A tryptophan on one of the target's helices, with a second tryptophan in a nearby loop, marks the binding site on this bacterial GIY-YIG domain-containing protein. The binder is a helical minibinder of 75 residues. Every structure and binding outcome here is computed rather than measured.

Target sequence: MKQRKFYVYIITNKNNTTFYIGVSDNLMRRMFEHRNELIDGFSKKYQLHKLVYFEEFNYIYNAIRREKQLKNWHRDWKINLIKKDNPNFKDLSEEWFEEMPKQVRHDKKRDSEISSG

Starting binder: DLSAEEKERMFRALVRFLVRALREAGMNENVTPPDLSHALQKAGTAESQRLMVFVIDMGPDELERLAAEVRRRLA

Structure prediction before any mutation:
Amino acid sequence: MKQRKFYVYIITNKNNTTFYIGVSDNLMRRMFEHRNELIDGFSKKYQLHKLVYFEEFNYIYNAIRREKQLKNWHRDWKINLIKKDNPNFKDLSEEWFEEMPKQVRHDKKRDSEISSG
Amino acid sequence: DLSAEEKERMFRALVRFLVRALREAGMNENVTPPDLSHALQKAGTAESQRLMVFVIDMGPDELERLAAEVRRRLA
């Protein structure tokens, strides 16, 4: 039996200076959208591509309440929460997406490689 | 709407859980609201999930008061 999950997440930019908090029922798809700047607004404006924190909930309205709470937290509290399990601010979604090889120039032209998901 | 007695009972249960969890983690009197949140999430039990529901409605002032009570009992 499939159980639906909801995620509260924090994304940031390369330099860890700007943070955005969101909610999604499909965190992998949402991160694909953020990383490819497919969502207009604050996260696209500041190029927030790095997932640094997330929490799982069984019920959407608890996720929404948590999102509101975290948005009201002091900046240093959000940073300290992230550091508990991710002290180096690594992109937690990095392994979710295969590296896309760069096209390499050869004597014979090579088509773009098939993307992998 | 919870009565004052029910709120006090829930608060004390939350404090007891947090003190136990943070003591087991080797935390001391320097705990902060992020530490409390992390302890509830890390536990991953039905009890911790129920207590998290109460905590997620707390504003910053309420969380500081909770942290102060936990610190006092860890000292």
């Amino acid at each position: 039996m499939k159980q639906r999950k909801f995620y509260v997440y924090i994304i940031t930019n390369k330099n860890n200076t700007t943070f955005y908090i969101g909610v999604s029922d499909n965190l992998m798809r949402r991160m694909f959208e953020h990383r490819n700047e497919l969502i207009d607004g604050f996260s696209k404006k500041y190029q927030l591509h790095k997932l640094v924190y997330f929490e799982e909930f069984n019920y959407i309205y608890n996720a929404i309440r948590r999102e509101k709470q975290l948005k009201n937290w002091h900046r240093d509290w959000k940073i300290n929460l992230i550091k508990k399990d991710n002290p180096n601010f690594k992109d937690l979604s990095e392994e979710w997406f295969e590296e896309m090889p760069k096209q390499v120039r050869h004597d014979k032209k090579r088509d773009s490689e098939i993307s992998s998901g | 709407d919870l009565s004052a007695e029910e709120k006090e009972r829930m608060f004390r249960a939350l404090v007891r859980f947090l003190v136990r969890a943070l003591r087991e983690a080797g935390m001391n009197e320097n705990v902060t609201p992020p530490d409390l949140s992390h302890a509830l999430q890390k536990a991953g039990t039905a009890e911790s999930q129920r207590l998290m529901v109460f905590v997620i409605d707390m504003g910053p002032d309420e969380l500081e008061r909770l942290a102060a009570e936990v610190r006092r009992r860890l000292a």

In the starting model, the binder's second and fourth helices meet those tryptophans, Trp77 and Trp73, while its third helix lies along target Asn62, Arg65, Arg66 and Gln69. Each variant is made from the running best and compared with it.

Q: Is proline 34 to aspartate a gain-of-affinity swap?

A: No, predicted affinity falls sharply. Binder Pro34, in the second helix, nestles against target Trp73, Trp77, Asn80 and Leu81. With aspartate, the binder cannot be placed reliably, probably because this largely nonpolar patch accommodates a charge poorly.

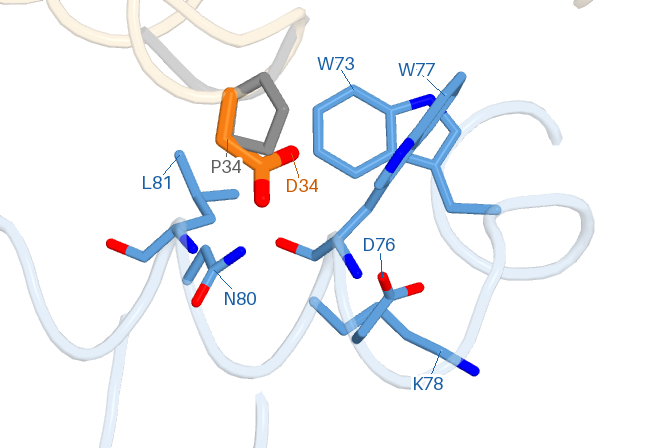
Proline 34 to aspartate, overlaid on the earlier pose near target Trp73, Trp77 and Leu81, with the old side chain gray, the new one orange and target residues blue. Throughout, dashed lines are the polar contacts of just the one model drawn; some don't hold up in repeat predictions, and the text doesn't count them.

Q: Does proline 60 to aspartate improve complementarity with the target?

A: No, predicted binding is about the same. Either residue rests against target Trp77 from the fourth helix. Binder Leu63 loses contact with that ring at no apparent cost, and the starting design stays the running best.

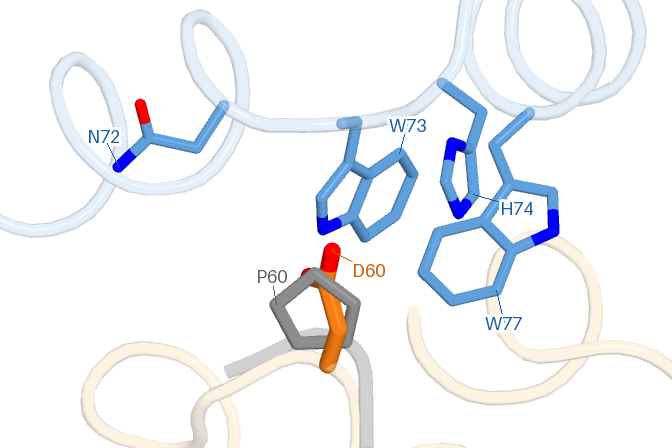
Proline 60 to aspartate, beside target Asn72, Trp73, His74 and Trp77.

Q: Does proline 34 to isoleucine, with glutamine 49 to asparagine, help or hurt?

A: It hurts predicted binding badly. Binder Ile34 reaches the same target residues as proline, and position 49, in the third helix, gives up only a glancing contact with target Asn58. These contacts do not explain the drop, and neither swap is tested alone.

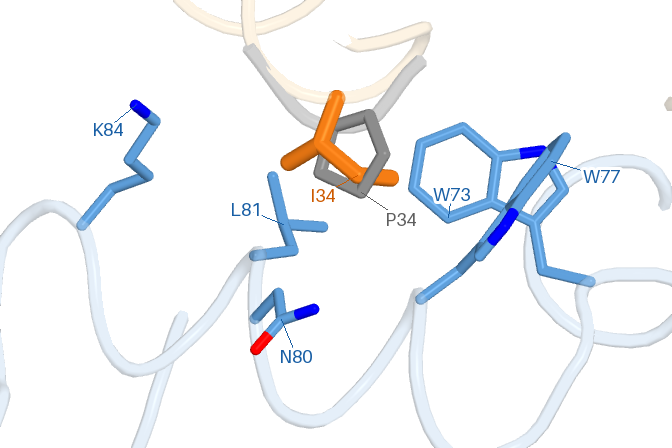
Proline 34 to isoleucine, among target Trp73, Trp77, Asn80 and Leu81.

Q: Do methionine 52 to tyrosine and methionine 58 to leucine together raise affinity?

A: Yes, predicted affinity improves, and both enter the running best. In the third helix, binder Met52 simply leans on target Arg66, whereas Tyr52 hydrogen-bonds to target Glu55 and Arg66 and meets Phe57. In the binder's loop, Leu58 keeps the backbone hydrogen bond to target Gln69. Binder Val53 loses its backbone bond to target Arg65, and Leu63 its contact with target Trp77. Tyrosine's ring and hydroxyl plausibly suit this aromatic and charged patch, but the credit belongs to the pair.

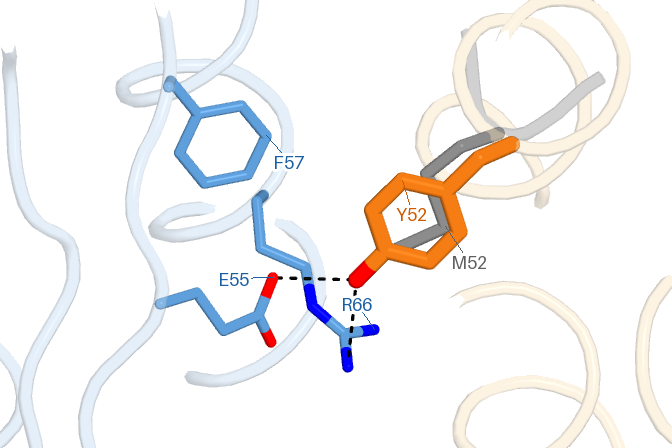
Methionine 52 to tyrosine, with target Glu55, Phe57 and Arg66.

Q: Does proline 60 to asparagine improve the fit at the interface?

A: Yes, modelled binding improves, and the swap is carried forward. Binder Asn60 keeps proline's contact with target Trp77, adds Trp73 and hydrogen-bonds to the backbone of target Asn72. Its amide can donate a hydrogen bond, which may explain why it gains where aspartate, in an earlier background, does not.

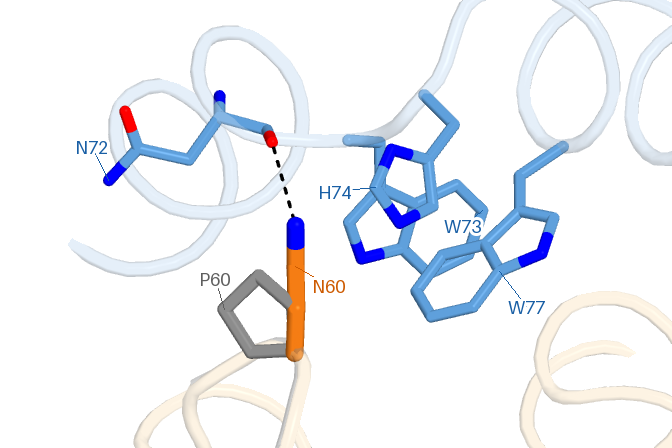
Proline 60 to asparagine, beside target Asn72, Trp73 and Trp77.

Q: Does valine 55 to phenylalanine help or hurt?

A: It helps predicted binding and joins the running best. This third-helix position bonds to target Gln69 through its backbone either way. Elsewhere, binder Leu63 regains target Trp77, while binder Asn60 leaves Trp73. The larger side chain may act indirectly, by adjusting how the helices sit.

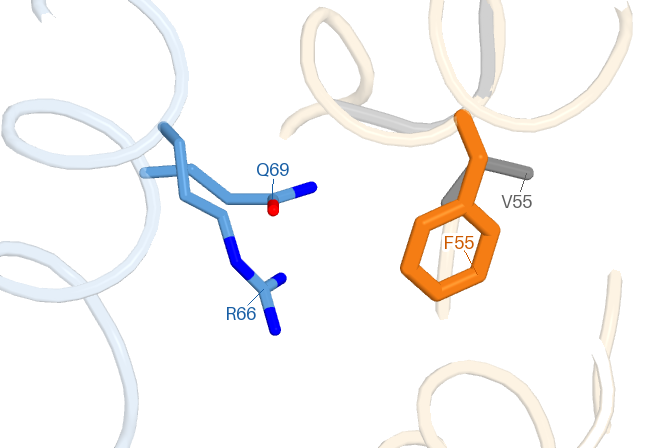
Valine 55 to phenylalanine, near target Arg66 and Gln69.

Q: Is aspartate 57 to glutamate a gain-of-affinity swap?

A: No, computed affinity hardly moves, so aspartate stays. Both acids form a salt bridge from the third helix to target Arg65. The longer glutamate also lies against that arginine, and binder Glu64 gains a hydrogen bond to target His74, without evident benefit.

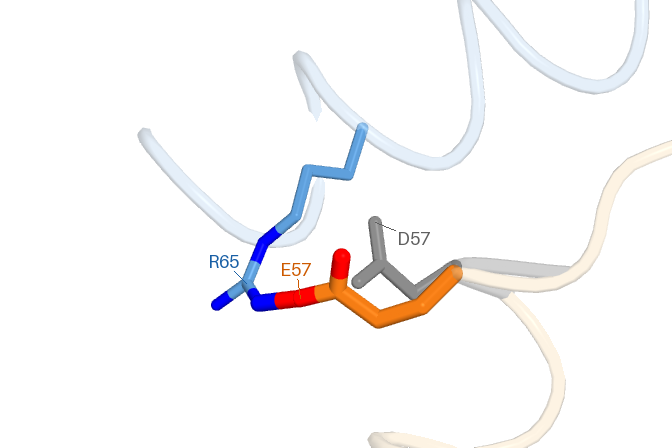
Aspartate 57 to glutamate, opposite target Arg65.

Q: Does glutamine 41 to histidine improve complementarity?

A: No, predicted binding is essentially unchanged, and glutamine remains. Binder Gln41, in the second helix, hydrogen-bonds to target Tyr53 and Glu55. Histidine loses those bonds but stays in contact with Glu55, suggesting that they add little net stability.

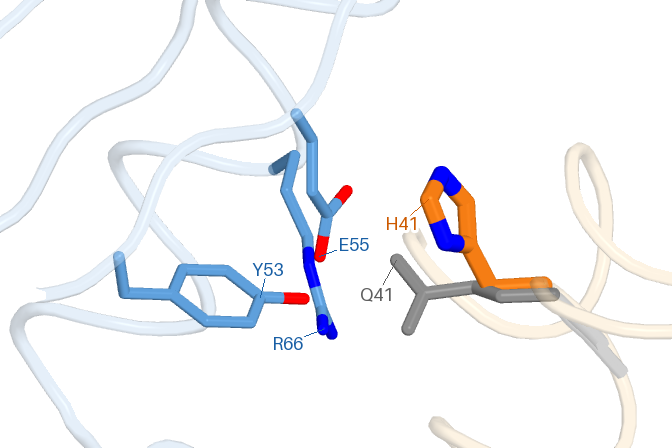
Glutamine 41 to histidine, with target Tyr53, Glu55 and Arg66.

Q: Does proline 33 to phenylalanine help or hurt?

A: It hurts, with a large predicted loss. Binder Pro33, in the second helix, touches target Trp77, and phenylalanine reaches Trp73 as well. However, binder Pro34 loses both tryptophans, and binder Asp35 no longer rests against target Lys84. The bulky ring seems to crowd its neighbours out of place.

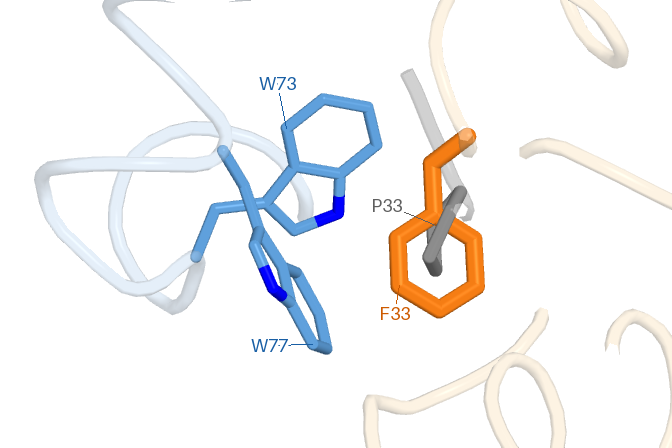
Proline 33 to phenylalanine, beside target Trp73 and Trp77.

Q: Does glutamate 64 to phenylalanine bring a gain in affinity?

A: No, predicted affinity stays about level, and the swap is set aside. Both side chains touch target Trp77 from the fourth helix, and the aromatic ring finds no new partner.

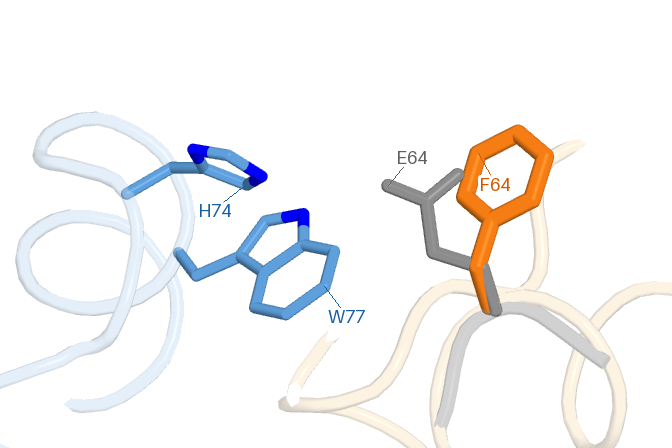
Glutamate 64 to phenylalanine, near target His74 and Trp77.

Q: Does proline 33 to alanine make a better match to the target?

A: No, modelled binding is much the same, so proline stays. Binder Ala33 keeps target Trp77 and adds Trp73, as phenylalanine does, but its neighbours retain their contacts. Small size appears to matter more here than proline's ring.

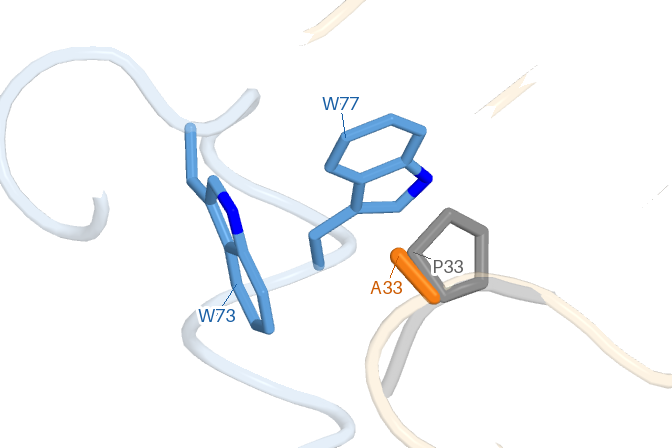
Proline 33 to alanine, beside target Trp73 and Trp77.

Q: Does proline 34 to lysine, with tyrosine 52 to phenylalanine, help or hurt?

A: It hurts predicted binding severely, and no dependable bound arrangement emerges. Lysine brings a long, charged chain to proline's place by the target tryptophans, while phenylalanine lacks the hydroxyl for bonding to target Glu55 and Arg66. Earlier variants cast suspicion on position 34, but either swap could contribute.

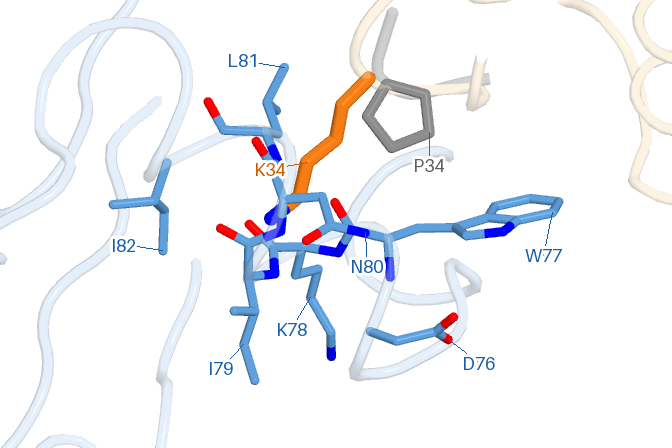
Proline 34 to lysine, overlaid on the earlier pose near target Trp77, Asn80 and Leu81.

Q: Is histidine 38 to glutamine a gain-of-affinity swap?

A: No, expected affinity is about unchanged, and histidine is retained. Binder His38, in the second helix, lies against target Lys84 and hydrogen-bonds to Asp85. Glutamine keeps only the lysine contact. The lost bond may be minor, or offset by a new one between binder Glu64 and target His74.

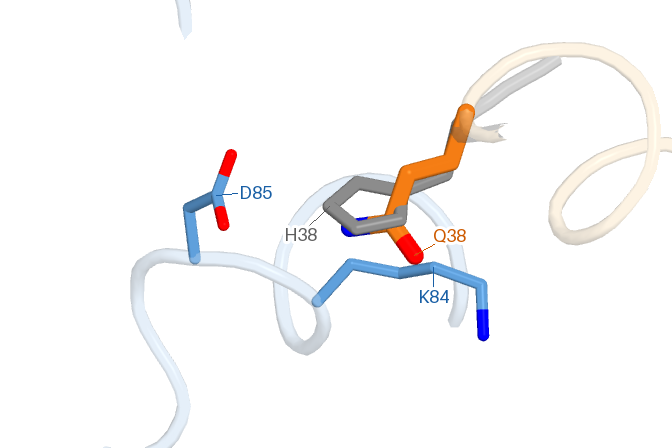
Histidine 38 to glutamine, with target Lys84 and Asp85.

Q: Do serine 37 to leucine and leucine 58 to threonine improve complementarity?

A: No, predicted binding is far worse. Binder Ser37, in the second helix, hydrogen-bonds to target Arg66, whereas leucine only grazes that area, and binder Tyr52 loses its bond to Arg66 too. Binder Thr58 keeps the backbone bond to target Gln69, and new contacts elsewhere with target Trp73 and Arg65 do not compensate. Depriving Arg66 of polar partners is a likely cause, though the swaps are not separated.

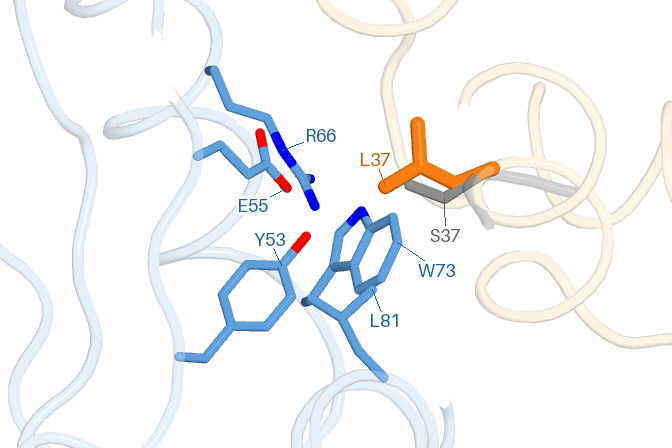
Serine 37 to leucine, among target Tyr53, Glu55, Arg66, Trp73 and Leu81.

Q: Does aspartate 35 to asparagine help or hurt?

A: Neither, by prediction, so the running best stands. Binder Asp35, in the second helix, forms a salt bridge with target Lys84. Neutral asparagine keeps the contact without the charge pairing, which therefore looks dispensable.

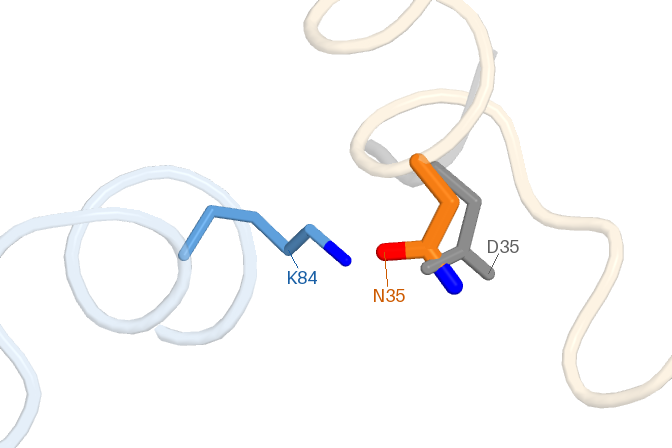
Aspartate 35 to asparagine, opposite target Lys84.

Q: Do glutamine 41 to alanine and phenylalanine 55 to arginine together raise affinity?

A: No, they greatly reduce predicted affinity. Binder Ala41 loses glutamine's hold on target Tyr53 and Glu55. Binder Arg55 keeps the backbone bond to target Gln69 but puts a positive charge near target Arg66, which binder Ile56 no longer touches. Repulsion, lost packing or both could be responsible.

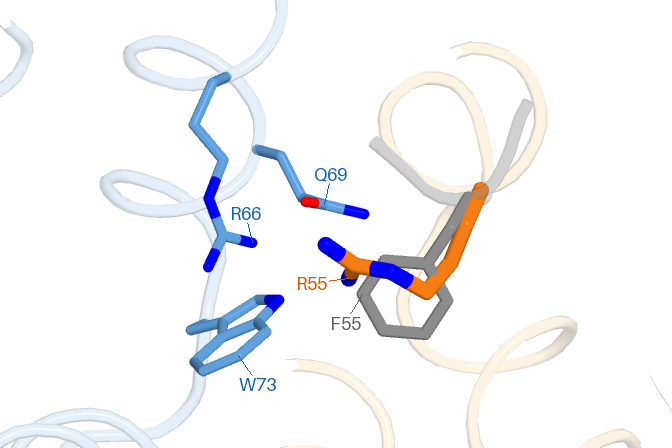
Phenylalanine 55 to arginine, near target Arg66, Gln69 and Trp73.

Q: Does leucine 63 to lysine improve the fit to the target?

A: No, computed binding worsens greatly. Binder Leu63, in the fourth helix, sits against target Gln69, Trp73 and Trp77, and lysine keeps only Gln69. Binder Phe55 and Leu58 lose their backbone bonds to that glutamine, although Ile56 gains one as its contacts shift. A charge beside the tryptophans probably unsettles this whole stretch.

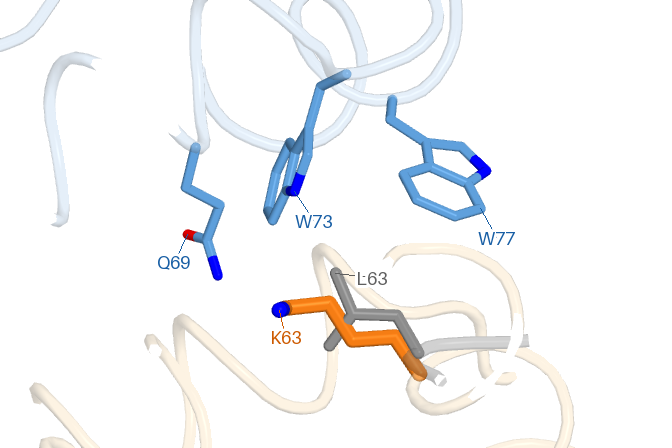
Leucine 63 to lysine, with target Gln69, Trp73 and Trp77.

Q: Does glutamate 64 to isoleucine help or hurt?

A: Neither, as predicted binding is about the same, and glutamate stays. Isoleucine touches target Trp77 just as glutamate and phenylalanine do, suggesting that this contact tolerates varied chemistry.

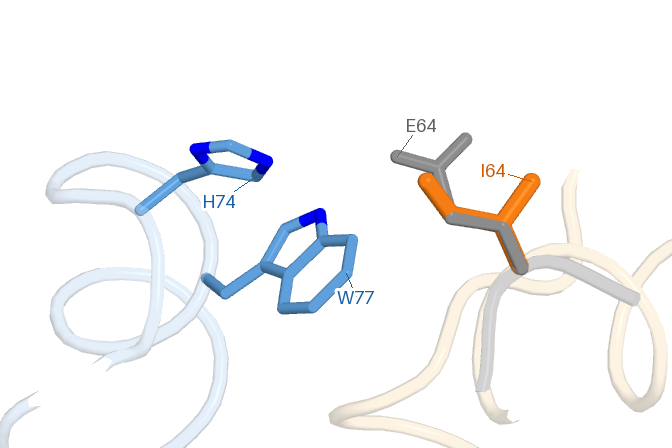
Glutamate 64 to isoleucine, near target His74 and Trp77.

The overall best design carries methionine 52 to tyrosine, valine 55 to phenylalanine, methionine 58 to leucine and proline 60 to asparagine. It is predicted to bind far better than the start, with a confidently modelled interface.

Final binder: DLSAEEKERMFRALVRFLVRALREAGMNENVTPPDLSHALQKAGTAESQRLYVFFIDLGNDELERLAAEVRRRLA

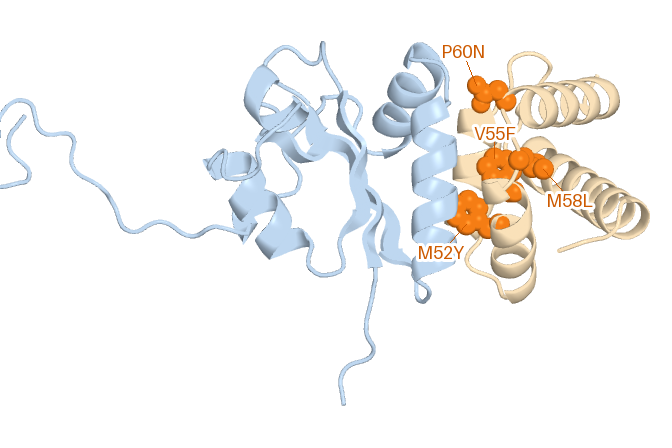
The whole final complex, with the target pale blue, the binder pale orange and side chains that differ from the start as orange spheres.

Against target Trp73 and Trp77, the predictions favor a compact proline at binder position 34 and a nonpolar leucine at 63, with a small residue at 33 and asparagine at 60 to reach the backbone of target Asn72. Around target Arg66 they favor hydrogen-bonding partners, binder Ser37 and Tyr52, though that evidence comes from paired swaps. Phenylalanine is preferred at binder position 55, and every running best keeps the backbone bonds from 55 and 58 to target Gln69.

Binder positions 35, 38, 41, 57 and 64 tolerate the single swaps tried, without predicted gain. The predictions argue against charge at 34 or 63 and bulk at 33 and, less certainly, against a large nonpolar residue at 37 or a positive charge beside target Arg66.